Designing a minibinder against a bacterial Sel1 repeat protein

This site on a bacterial Sel1 repeat family protein posed a problem of mixed chemistry. Its helices displayed phenylalanines and aliphatic side chains, which favor being shielded from water, close to arginines, lysines and amides, which need water or a polar partner. A binder had to cover the first kind without stranding the second. Nothing here was measured in a laboratory: the structures and the effects of mutations were all computed.

The target sequence was: MKKIALLTTAGLLLSLQVEMASAASIKSAQRAFDAKDYASALTELTPLAKEGDPAALNLLGQMYEHGWGVDTDLETAQRYYERGARQGHLDSVNSLRALKNKAYKAEFDKIKPDADAGDAEAQNRVGEMYEFGQGVKRDIDAAFSWYQKSADQGNVTAWHNLGRCYNFGTGVEQNYATAEQWYRKAAEQGHQDAMFFLGTLYATNHGGDDSAESDVIAYAWMHNAAALGNPTAQAIESRLKMKLSESQLGEAEALANDYKTRYVTPFSK

The starting minibinder, 80 residues long, was: DFKEEVFKFIEKFIKLLKARLKIAKENGDDEEEIEELEEELEKIEDLKEELEKTDDDDDEVFISILAEVAWRYYIFERML

The binder had three helices. Helix 3 supplied most of the interface, running from the target's R239 and I236 past T200 and F168 to F132, while helix 1 added contacts near the target's V93 and A235. Each mutant was made from the working design, meaning the best design up to that point, and compared with it. All mutations were in the binder.

The first mutant was E60I + L80S. On helix 3, E60 had rested against the target's T204 and hydrogen-bonded to its N205, while L80, at the binder's tail, had only grazed the target's K100 and N101. Predicted affinity decreased sharply, and the starting design was kept. The mutant could not be placed reliably on the target, so there were no new contacts to read. Isoleucine cannot make glutamate's side-chain hydrogen bond, which was a plausible cause, but the two mutations were not separated.

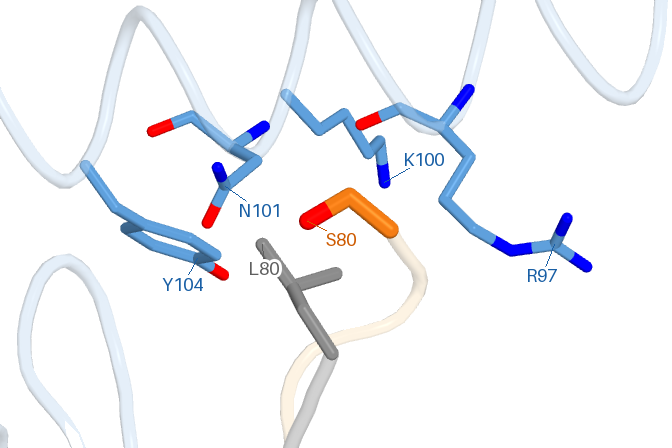
L80S is shown with the old side chain in gray, the new one in orange, and target residues R97, K100, N101 and Y104 in blue. Each close-up shows one of several predicted models, with close polar atoms joined by dashes; some don't hold up in repeat predictions, and the text doesn't count them.

Next came W71F, at a helix 3 position where tryptophan had lain against the target's F168 and F197. Predicted affinity stayed about the same, and the mutation was not kept. Phenylalanine met both rings and also the target's R164, while the binder's K22 gained a contact with target L90. A smaller aromatic side chain apparently did the job about as well.

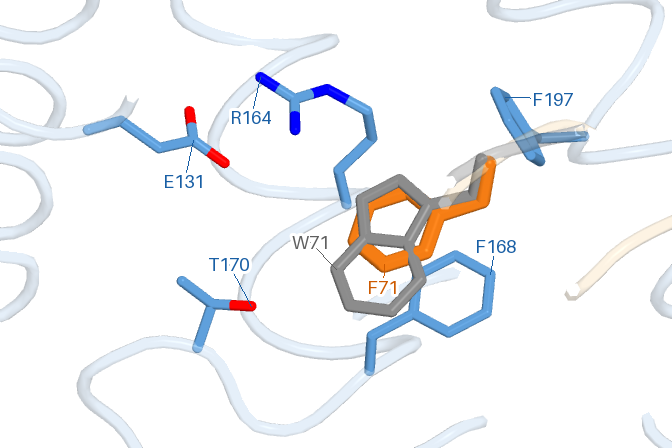
W71F is shown among target residues R164, F168 and F197.

In N27Q + L80M, one mutation lengthened a helix 1 amide that had hydrogen-bonded to the target's N94, and the other replaced the terminal leucine near target K100 and N101. There was no clear change in predicted affinity, so the working design stood. Q27 touched N94 without the hydrogen bond, and M80 settled against K100. Either both differences were minor or they offset each other.

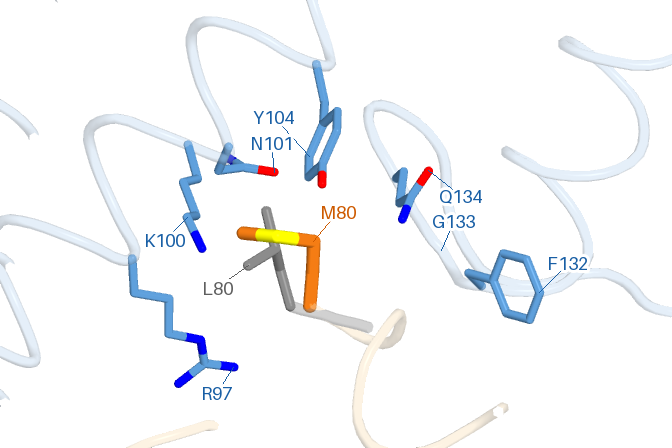
L80M is shown with nearby target residues, including K100, N101, Y104 and F132.

E5S + A24G altered two helix 1 residues that had made no consistent contact with the target. Predicted affinity held level, and neither mutation was carried forward. The new residues also stayed clear of the target. Elsewhere, binder R20 and K22 met target R97 and L90, respectively, and binder E36 formed a salt bridge with target R138, while binder I63 lost target A203. Contacts could evidently shift far from a mutation without any net benefit.

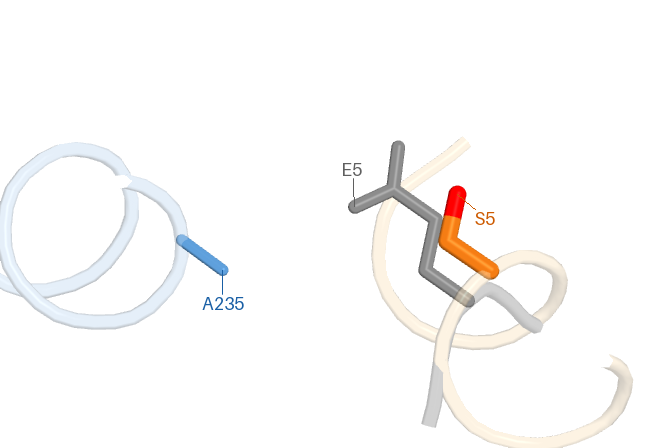
E5S is shown with target residue A235.

W71N + R78Q placed two amides on helix 3. W71 had covered the target's F168 and F197, while R78 had leaned on its F132 and made a backbone hydrogen bond with its Q134. Predicted affinity increased greatly, and this mutant became the working design. N71 still touched both phenylalanines and now hydrogen-bonded to the target's R164, and Q78 preserved the contacts of the arginine it replaced. Binder I63 gained target T200 and T204, and binder E68 reached F168, although binder I23 lost target L90.

One reading was that asparagine offered R164 a hydrogen-bond acceptor, which neither the tryptophan nor the phenylalanine side chain could, while its small size let the helix sit closer. Removing a positive charge at position 78 may also have helped against this arginine-rich surface. Since the mutations arrived together, the credit belonged to the pair.

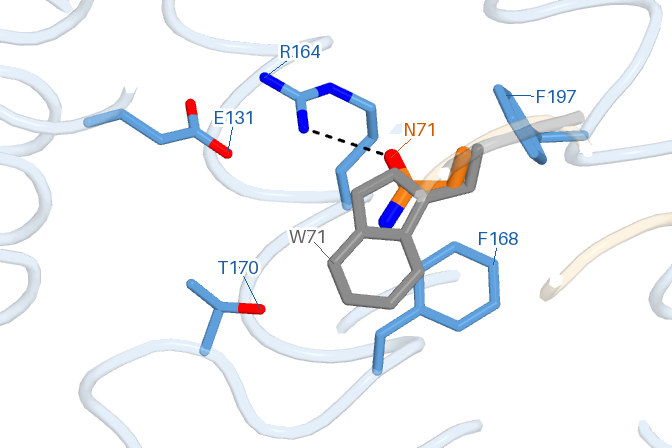
W71N is shown with target residues E131, R164, F168, T170 and F197.

On this new background, L80Q changed the terminal leucine, which had only brushed the target's K100. Predicted affinity increased, and L80Q joined the working design. Glutamine touched K100 just as lightly, while a salt bridge from binder E32 to target K137 and a contact from binder I75 to target E131 disappeared, so the contacts did not explain the gain. A polar residue may have suited this loosely held end better than leucine or methionine. If so, any similar benefit from serine had been masked by E60I.

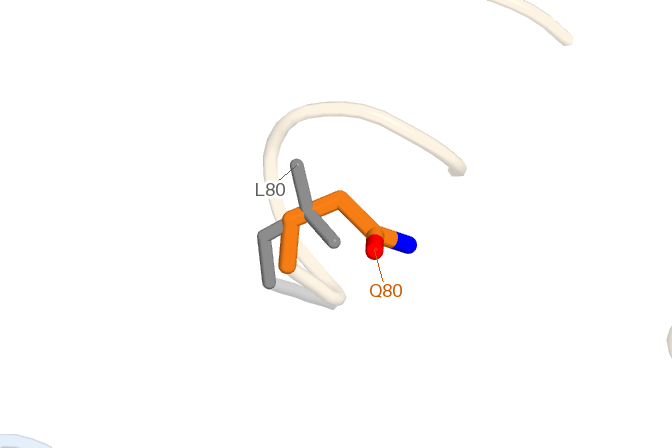
L80Q is shown with no target residue close enough to be drawn.

I23L + D30E combined a helix 1 position that had touched the target's V93 with a loop position that had no regular partner. The pair left predicted affinity essentially unchanged and was set aside. L23 kept V93 and added target G88, while E30 found nothing to hold. This patch seemed to accept either branching pattern in a hydrophobic side chain of that size.

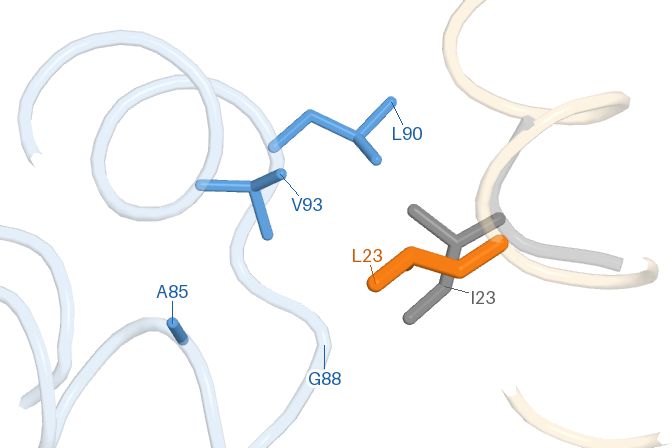
I23L is shown beside target residues A85, G88, L90 and V93.

D29I replaced a loop aspartate that had formed a salt bridge with the target's R97. Predicted affinity hardly moved, and the working design kept its aspartate. I29 made no lasting target contact, but the binder's E33 took over the pairing with R97. A neighboring acid had probably compensated, a reminder that a salt bridge in a structure need not be indispensable.

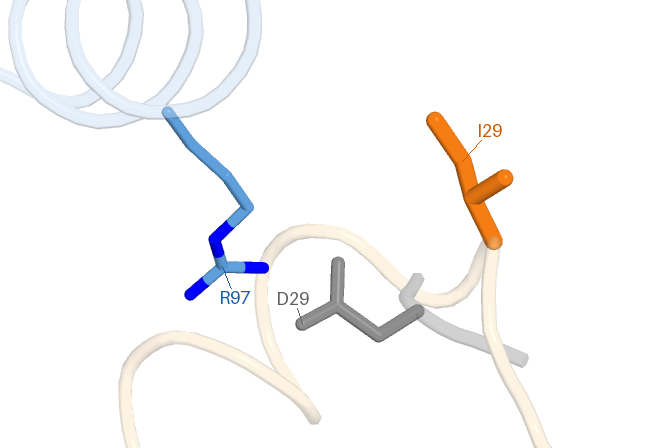
D29I is shown with target residue R97.

D30E was then tried alone, at the loop position where aspartate had lacked a stable target contact. With predicted affinity about the same, it was not adopted. Glutamate likewise engaged nothing, as might be expected when the same charge is extended by one methylene group outside the interface.

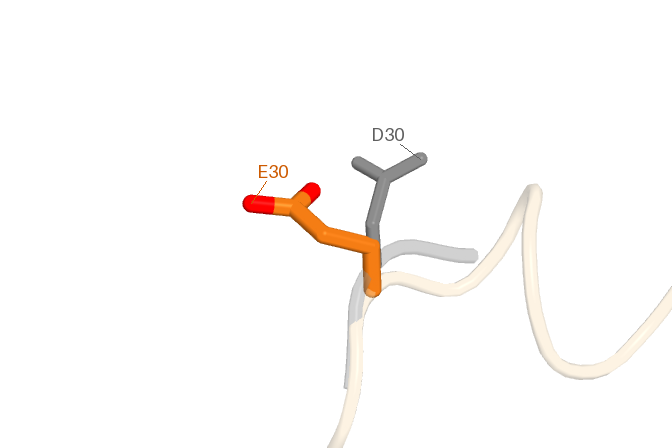
D30E is shown without target residues, none being near enough to draw.

I23T + A67L changed the isoleucine against the target's V93 and a helix 3 alanine against its T200. The result was a decrease in predicted affinity, and both mutations were discarded. T23 only skimmed target L90 and V93. L67 touched T200 and added target F196, but binder I63 lost T200, and binder N71 lost both its hydrogen bond to target R164 and its contact with target F197. The larger leucine may have wedged helix 3 away from the surface, costing its neighbors more than it gained. Weaker hydrophobic packing by threonine could also have contributed.

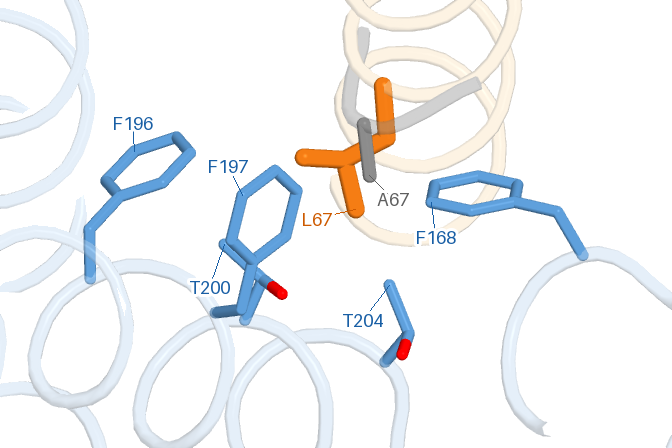
A67L is shown among target residues F168, F196, F197, T200 and T204.

E32D shortened a helix 2 glutamate that, in the working design, no longer had a consistent target partner. Predicted affinity neither increased nor decreased appreciably, and E32 stayed. Aspartate made no regular contact either, so side-chain length probably mattered little there.

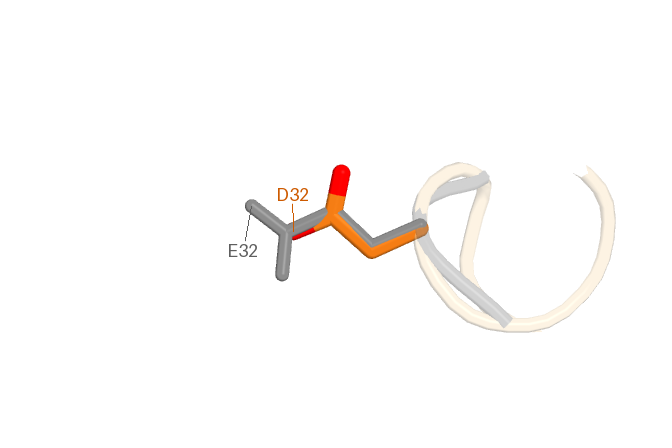
E32D is shown with no target residue within drawing distance.

N27A removed the helix 1 amide that had touched the target's L90 and hydrogen-bonded to its N94. This made little difference to predicted affinity, and the working design was retained. Alanine managed only a glancing contact with N94. Together with the earlier glutamine, which also lost the hydrogen bond, this suggested that the bond contributed little, perhaps because water could satisfy the same groups.

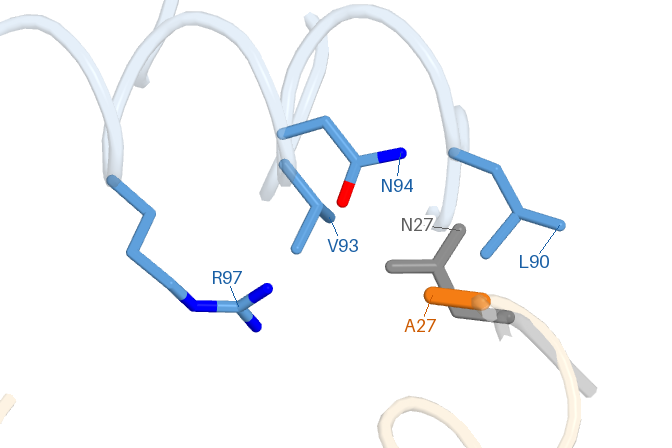
N27A is shown near target residues L90, V93, N94 and R97.

Y74H exchanged a helix 3 tyrosine that had lain against the target's F132 for a smaller, more polar ring. Predicted affinity was comparable, and the tyrosine remained. H74 made only faint contact with F132. The binder's I75, Q78 and M79 also surrounded that phenylalanine, which may have made one contributor dispensable.

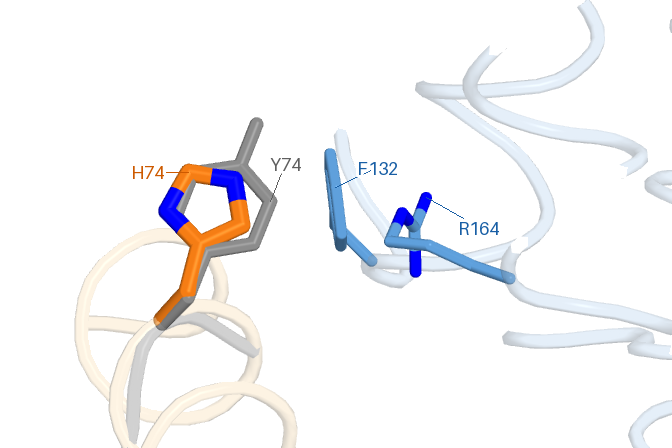
Y74H is shown with target residues F132 and R164.

D29I + I44V again removed the aspartate paired with the target's R97, this time also trimming a helix 2 residue that had no persistent target contact. No real change in predicted affinity followed, and the pair was dropped. I29 grazed target N94, V44 stayed off the interface, and binder E26 met target L90. Binder E33 once more bridged to R97, supporting the idea that nearby acids could substitute for one another.

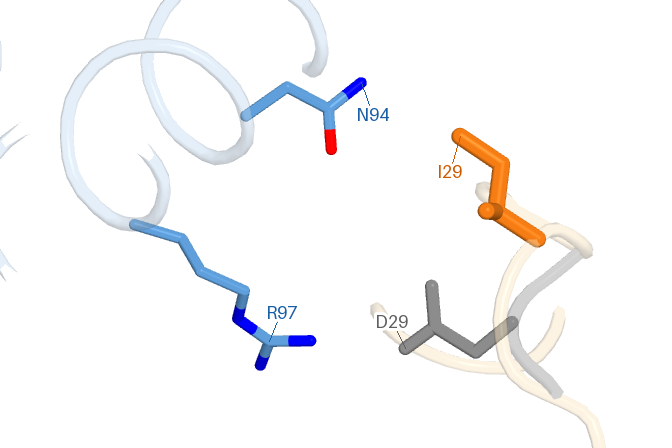
D29I is shown beside target residues N94 and R97.

R20F + E36N replaced a helix 1 arginine that had sat close to the target's R97, positive beside positive, and a helix 2 glutamate without a regular partner. Predicted affinity remained much as before, so neither was taken up. Neither F20 nor N36 engaged the target consistently. Relieving the like-charge pairing might have been expected to help, but flexible arginines screened by water may have repelled only weakly.

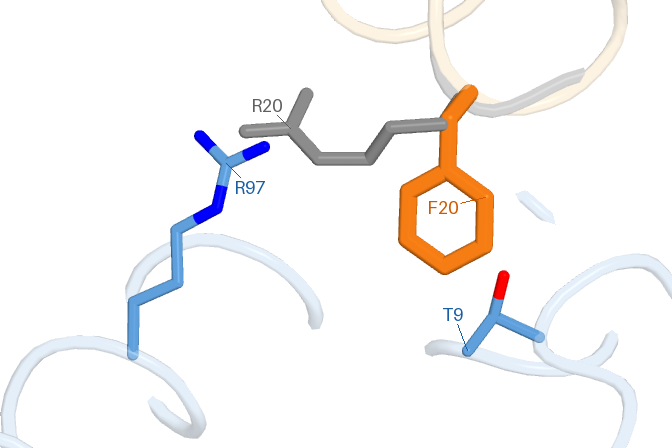
R20F is shown with target residues T9 and R97.

E36N + I75V joined the same helix 2 mutation, at a position free of stable contacts, to the shortening of a helix 3 isoleucine that had rested on the target's F132. Predicted affinity was again about level, and the working design stood. V75 still reached F132, and binder Y74 gained a contact with target R164. Valine apparently preserved enough hydrophobic surface for this position.

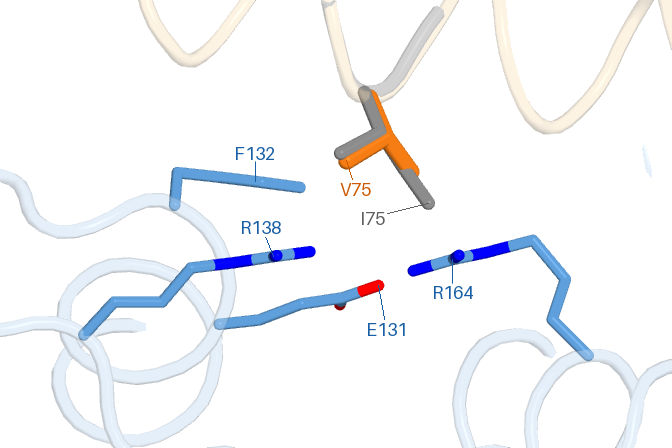
I75V is shown among target residues E131, F132, R138 and R164.

The best design overall was the starting binder with W71N + R78Q + L80Q. Its predicted affinity had increased greatly over the start, and its interface was modelled with confidence.

Its sequence was: DFKEEVFKFIEKFIKLLKARLKIAKENGDDEEEIEELEEELEKIEDLKEELEKTDDDDDEVFISILAEVANRYYIFEQMQ

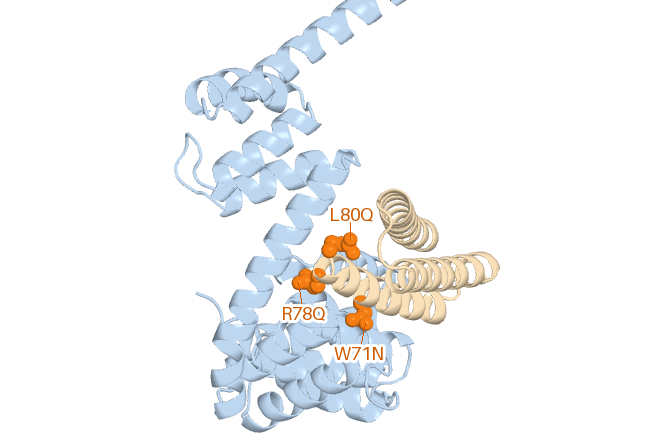
The whole final complex is shown with the target in pale blue, the binder in pale orange, and the side chains that differ from the start as orange spheres.

The predictions favored a binder whose helix 3 carried the interface. At one end, binder I63 and L66, helped by F2 from helix 1, provided hydrophobic cover around the target's I236, while binder D59 paired with target R239 and K243. These positions were never mutated, so their importance rested on the modelled contacts alone. Nearby, the favored design kept a glutamate at binder position 60 to hydrogen-bond with target N205, and a small alanine at 67 against target T200. Further along, the predictions preferred a small amide at 71, facing target R164, together with a neutral amide at 78, and they preferred glutamine to leucine at 80. Binder positions 74, 75, 78 and 79 shared the packing around target F132, with a somewhat smaller side chain tolerated at 74 or 75.

The combinations to avoid, by prediction, were a hydrophobic residue at binder position 60 with serine at 80, and added bulk at 67 with a polar residue at 23, although neither loss was traced to a single mutation. Adjusting the peripheral charges and hydrogen bonds near the target's N94 and R97 made little predicted difference. What this target appeared to want was a closely seated helix that covered its hydrophobic patches and offered partners to the polar groups between them.